A phenylalanine on one of the target's helices lay at the centre of this binding site, with polar and charged side chains around it. The target was a Rab-GAP TBC domain-containing protein from Rhabditida, and the binder was a 63-residue minibinder that met it with two helices.

Target sequence: MICAVADQKVLRDLVCEKLPKLSSHLRKFEIDLSAFTLSWFLTCFVDIFPHTIYLNTFDVFLYEGNKVLFRFALAVLKLAEASVLECKTIGAVHASLSKVAQQVPDFKTLAQIAFNELNPFPQKAIETKRQFYLAQLTVGFSYFFDCFDINKVW

Starting binder sequence: MSKSKRRRLLRYFAIAANEYIELKDKLRELAAESGSEEIQDLVREIVLTTEEAFIRILKIIQQ

Every structure and outcome described here was predicted by computation, and none was tested by experiment.

At the start, the central phenylalanine, target F132, was surrounded by A17, Y20 and I21 from the binder's first helix and E51, F54 and I55 from its second. To one side, binder L10, F13 and A14 gathered around target V139. To the other, binder K24, D25 and R28 faced a charged patch that included target R12, D13 and K129. Each mutant was made from the best design so far, called the parent sequence, and was compared with it.

## Mutant 1: D25->N/E51->V

The pair D25->N/E51->V was predicted to be severely damaging. In the parent sequence, binder D25 formed a salt bridge with target R12, while binder E51 lay against target F132, close to the like charge of target D13. The mutant gave up both carboxylates and could not be placed reliably on the target. Any relief of repulsion was apparently outweighed, although the cost could not be assigned to either edit. Neither was kept.

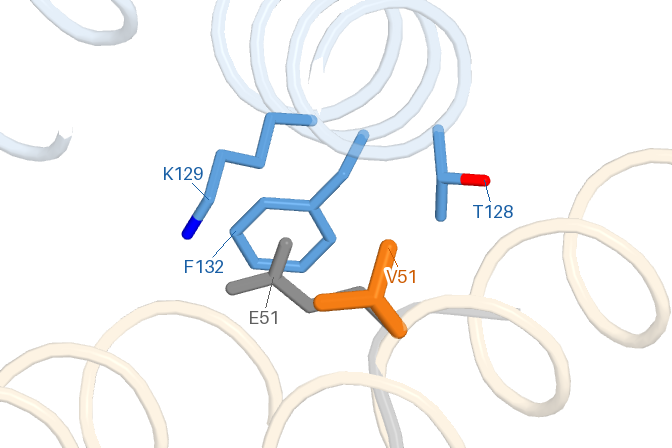
Binder E51->V, overlaid on the parent sequence's pose near target T128, K129 and F132, with the old side chain in gray, the new one in orange and target residues in blue. Dashes in these pictures mark polar contacts in a single prediction; only those that persist from model to model count as bonds in the text.

## Mutant 2: K26->R/E51->F

K26->R/E51->F was also strongly damaging in the prediction, and was discarded. Binder K26, on the first helix, had no persistent contact with the target, and arginine preserved its charge. Suspicion therefore fell on binder position 51, where a bulky ring may have fitted poorly beside target F132 and its charged neighbours. With no dependable model of the complex, this remained an inference.

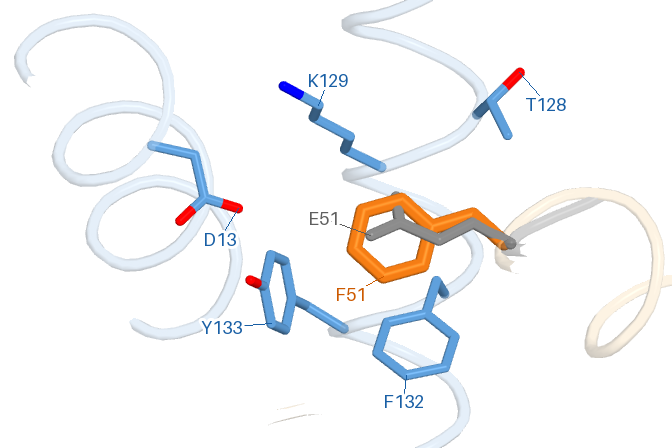
Binder E51->F with target D13, T128, K129, F132 and Y133.

## Mutant 3: L48->P

The single edit L48->P was predicted to be damaging. Binder L48, in the second helix, had rested on the small side chain of target A125, and with proline the binder's placement became uncertain. Proline lacks the amide hydrogen needed for helical hydrogen bonding, so it may have distorted the helix as well as removing a nonpolar contact. Leucine stayed.

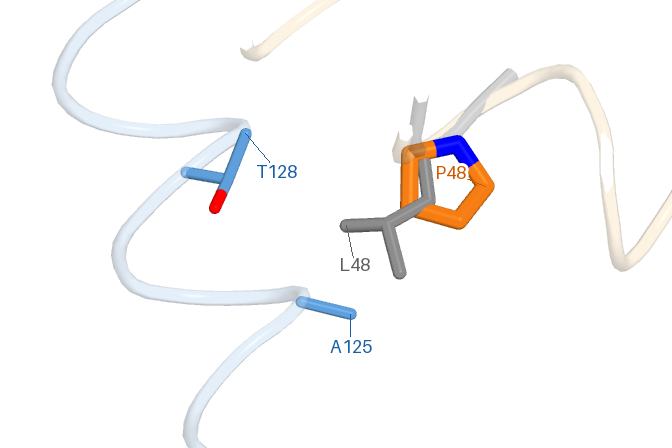
Binder L48->P, overlaid on the parent sequence's pose, with target A125 and T128.

## Mutant 4: K3->R

K3->R was predicted to be tolerated, with essentially no change. Neither lysine nor arginine held a lasting contact with the target from this position near the binder's N-terminus, which was consistent with a neutral exchange of one positive side chain for another. A salt bridge appeared elsewhere, between binder R28 and target E17, but brought no evident benefit. The edit was not adopted.

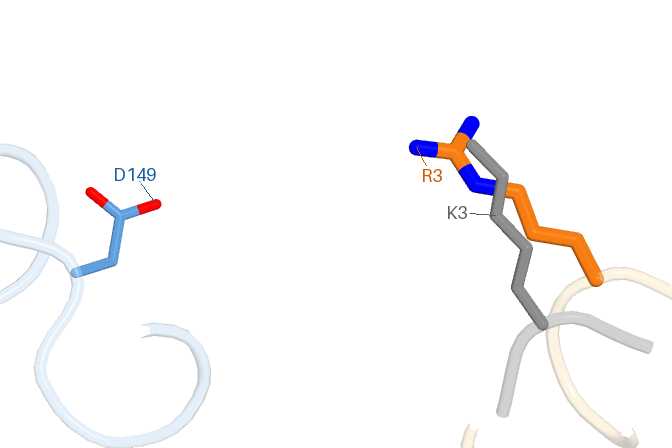
Binder K3->R with target D149.

## Mutant 5: I21->Y

The prediction for I21->Y was that it would be highly damaging. Binder I21 had fitted among target F132, Y133 and Q136, in the middle of the interface, and the tyrosine mutant had no well-defined bound arrangement. A long, rigid phenol was probably too large for a space that suited a compact aliphatic group, even with aromatic neighbours on offer. The parent sequence was retained.

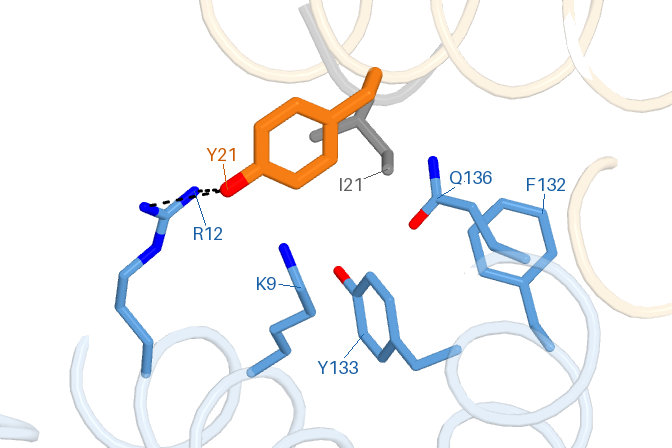
Binder I21->Y with target K9, R12, F132, Y133 and Q136.

## Mutant 6: E51->Y/I55->L

Together, E51->Y/I55->L were predicted to be very damaging, and both were dropped. The original residues lay a turn apart on the binder's second helix and both touched target F132, with I55 also reaching target T128 and Q131. No trustworthy contacts could be read from the mutant. Its result resembled those of the other mutants lacking binder E51, but leucine branches differently from isoleucine and might itself have spoiled the fit.

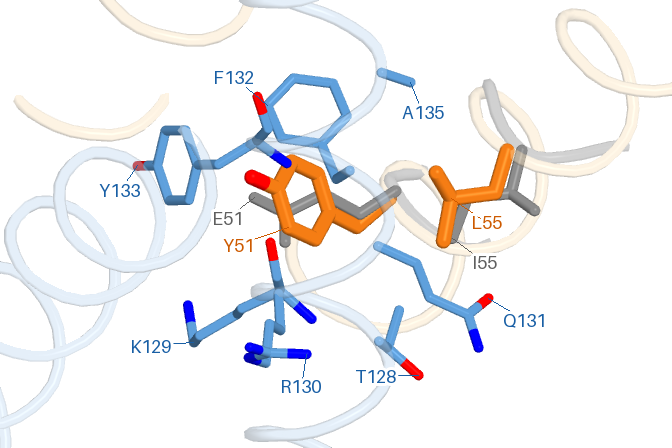
Binder E51->Y/I55->L, overlaid on the parent sequence's pose, with target T128, K129, R130, Q131, F132, Y133 and A135.

## Mutant 7: D25->I

D25->I came out as damaging in the prediction. Isoleucine could not replace the salt bridge from binder D25 to target R12, and the binding geometry was no longer clear. As a lone edit, it showed that this position mattered independently of binder E51, plausibly because an arginine is better partnered by a carboxylate than by a hydrocarbon. Aspartate was kept.

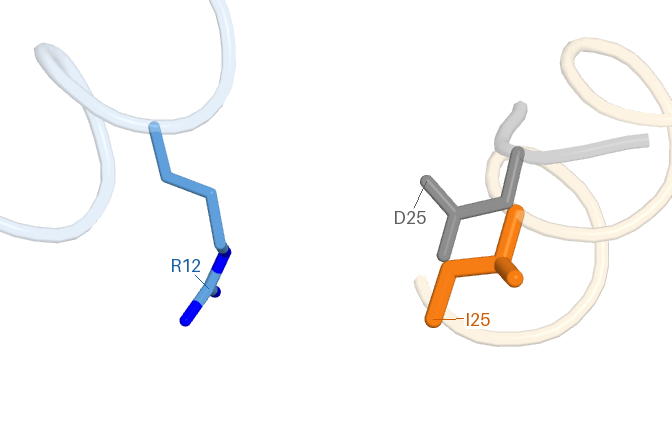
Binder D25->I with target R12.

## Mutant 8: A17->V/Q40->R

The pair A17->V/Q40->R was predicted to be highly advantageous. Binder V17 touched target F132 and Q136, as alanine had, and its additional methyl groups may have filled that space more completely. At binder position 40, on the second helix, neither glutamine nor arginine engaged the target consistently at this stage. Elsewhere, binder L58 gained a contact with target V139, while binder A14 parted from V139 and binder I21 from target Y133.

Closer packing by valine was the more obvious explanation, but the edits were never separated and neither could be given the credit. Both entered the parent sequence.

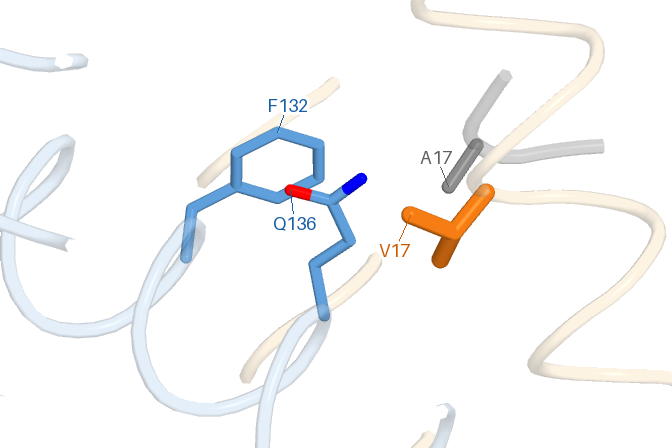
Binder A17->V with target F132 and Q136.

## Mutant 9: L10->I/I21->R

Against the new parent sequence, L10->I/I21->R was predicted to be severely damaging. Binder L10 had leaned on target V139, and binder I21 on target F132 and Q136, whereas the mutant yielded no convincing complex. Arginine brought length and charge to a closely packed position where tyrosine had already fared badly. It was thus the likelier cause, although a share for the other edit could not be excluded. Neither went forward.

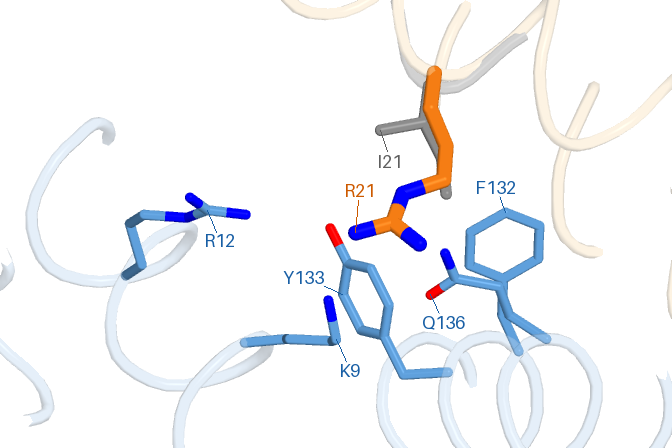
Binder I21->R, overlaid on the parent sequence's pose, with target K9, R12, F132, Y133 and Q136.

## Mutant 10: F13->W

F13->W was advantageous in the prediction. On the binder's first helix, phenylalanine had reached only target V139, while tryptophan kept that contact and extended over target A135 and Q136. The broader indole ring seemed to suit this stretch of helix, where the small alanine presumably left room for it to cover more surface. W13 became part of the parent sequence.

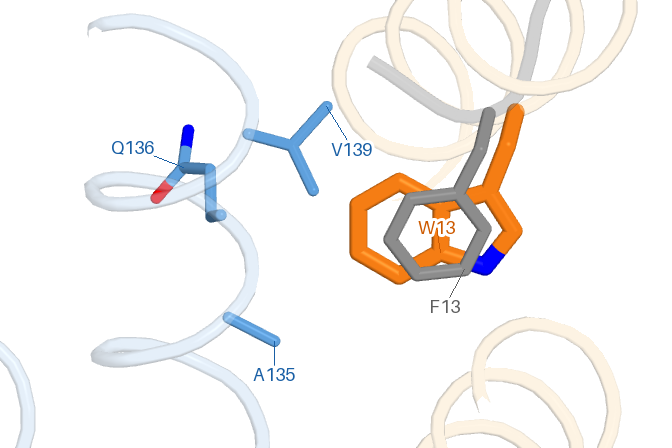
Binder F13->W with target A135, Q136 and V139.

## Mutant 11: V17->N/Y20->W

A strongly damaging effect was predicted for V17->N/Y20->W. Both original binder residues had bordered target F132, and V17 had also met target Q136. After the edits, the binder could not be positioned with any certainty. Asparagine may have buried a polar amide without suitable partners, tryptophan may have crowded the target's ring, or both may have happened. The pair was set aside.

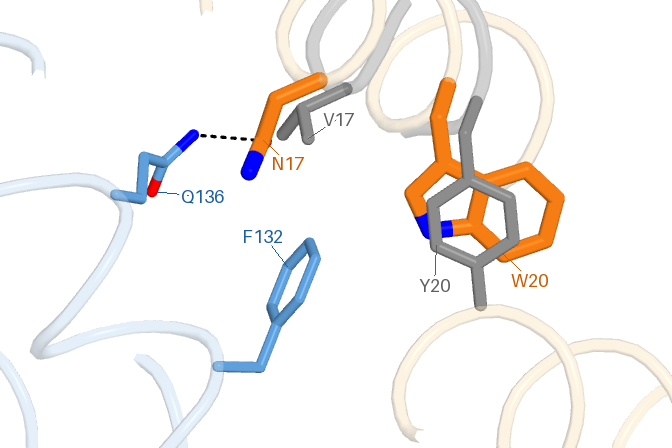
Binder V17->N/Y20->W with target F132 and Q136.

## Mutant 12: R28->Y

The edit R28->Y was predicted to be advantageous. Binder R28 had lain against target D13 and C16 and formed a salt bridge with D13, but it also sat near the positive charge of target K129. Tyrosine kept the packing, extended it to target E17, and made hydrogen bonds to both E17 and K129. Nearby, binder R44 came into contact with target E17, and binder D25 approached the like charge of target D13.

In this patch of mixed charge, a neutral hydroxyl able to donate and accept hydrogen bonds apparently served better than a salt bridge accompanied by repulsion. Y28 was carried forward.

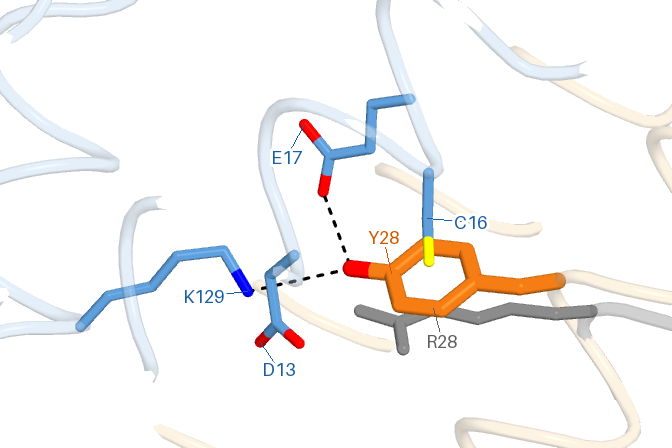
Binder R28->Y with target D13, C16, E17 and K129.

## Mutant 13: L10->F/E52->T

L10->F/E52->T was tolerated, with no clear predicted gain or loss. At binder position 10, phenylalanine met target I150 where leucine had met target V139. On the second helix, binder E52 had formed a salt bridge with target K124 and rested on target T128, whereas threonine only grazed T128. Either those contacts contributed little or the two edits offset each other. The parent sequence was left unchanged.

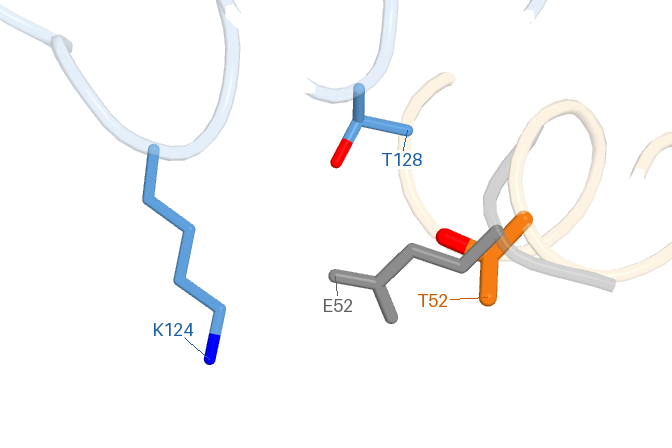
Binder E52->T with target K124 and T128.

## Mutant 14: Y20->M/I55->T

The combination Y20->M/I55->T was predicted to be damaging and was not kept. Binder M20 still lay against target F132. Binder T55, however, only brushed target Q131 and F132, where isoleucine had been seated against both and against target T128. Binder E52 also lost its packing with T128, and binder D25 moved away from target D13. The smaller, more polar threonine offered a plausible explanation, though losing the aromatic ring of binder Y20 may have contributed.

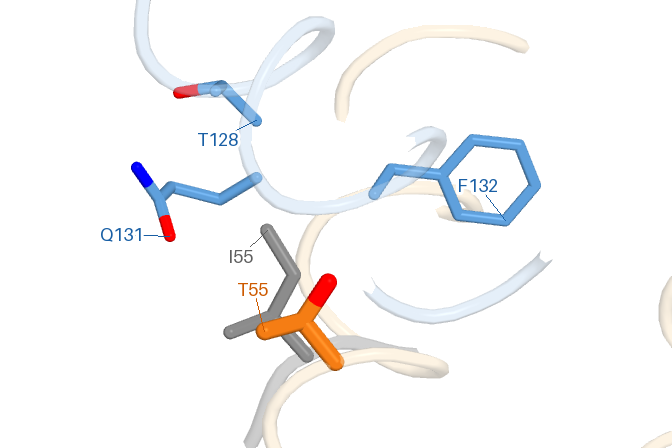
Binder I55->T with target T128, Q131 and F132.

## Mutant 15: L10->A

L10->A made little predicted difference and was tolerated. Shortening this binder side chain left only a faint contact with target V139. Binder W13 and L58 also covered that valine in the parent sequence, which may have made the leucine dispensable. The edit offered no gain and was not taken up.

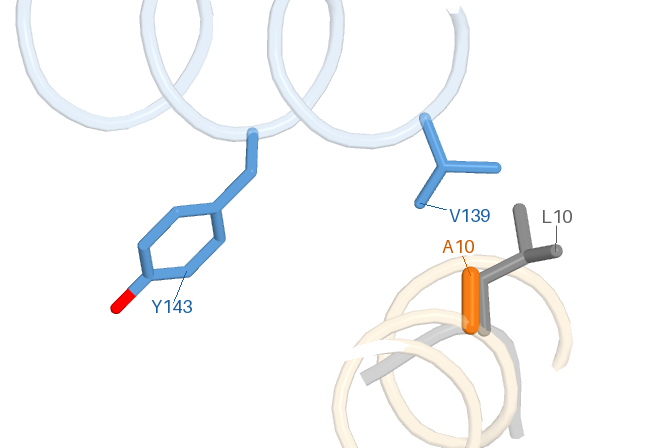
Binder L10->A with target V139 and Y143.

## Mutant 16: L58->I

The exchange L58->I was predicted to be neutral. Near the end of the binder's second helix, leucine had rested on target A135 and V139, which isoleucine scarcely reached. Binder I21 also lost contact with target Q136, while binder D25 drew away from the like charge of target D13. These small changes may have balanced out, or close packing at this edge may have mattered little. Leucine remained.

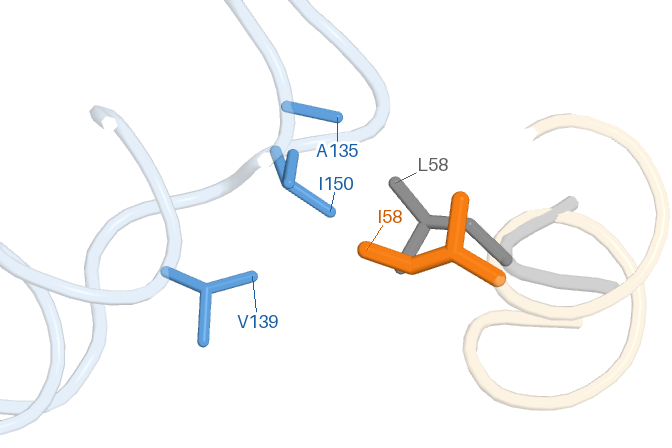
Binder L58->I with target A135, V139 and I150.

## Mutant 17: R7->N

R7->N was predicted to be tolerated, without advantage. Binder R7, early in the first helix, had formed a salt bridge with target D146 in the starting design, but in the current parent sequence it made only a glancing contact. Asparagine did the same, so there was probably little left to lose. The edit was not retained.

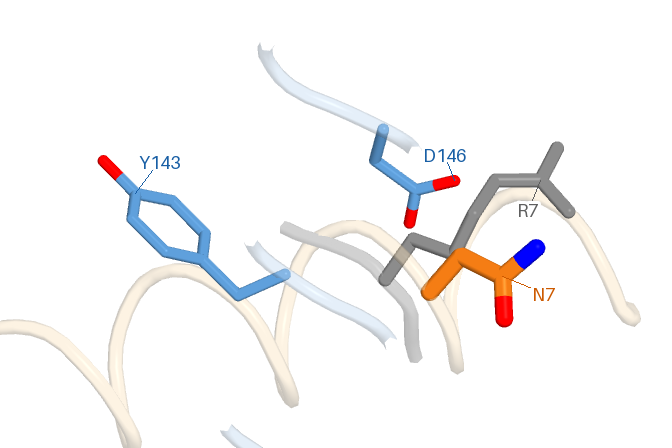
Binder R7->N with target Y143 and D146.

## The final design and the site's preferences

The best design was mutant 12, which carried F13->W/A17->V/R28->Y/Q40->R and was predicted to be far better than the start.

Final binder sequence: MSKSKRRRLLRYWAIAVNEYIELKDKLYELAAESGSEEIRDLVREIVLTTEEAFIRILKIIQQ

Its interface was modelled with confidence. In that model, binder R40 made a hydrogen bond to the backbone of target E17, a further reason not to credit binder V17 alone for mutant 8. Binder E29 formed a salt bridge with target R27, and binder E51 formed another with target K129, which might help explain why mutants lacking that glutamate fared so poorly.

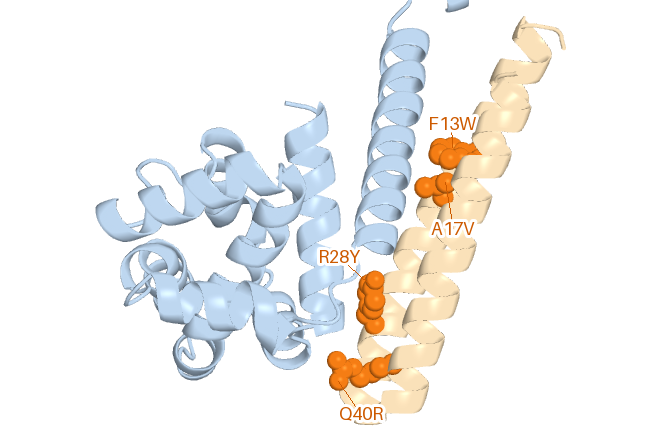
The whole final complex, with the target in pale blue, the binder in pale orange and the changed binder side chains W13, V17, Y28 and R40 as orange spheres.

The predictions favored a close, largely nonpolar enclosure of target F132, with compact branched side chains at binder positions 17, 21 and 55 and the aromatic Y20 and F54 alongside. They favored a broad ring at binder position 13, across target A135, Q136 and V139. At the charged patch, they preferred a hydrogen-bonding tyrosine at binder position 28, an aspartate at 25 opposite target R12, and probably a glutamate at 51, although that residue was never changed alone.

Binder positions 3, 7, 10, 52 and 58 accepted the substitutions tried. The changes to avoid, by these predictions, were a bulky residue at 21, a hydrocarbon in place of the acid at 25 and proline at 48, together with polar residues at 17 or 55, for which the evidence came only from paired edits.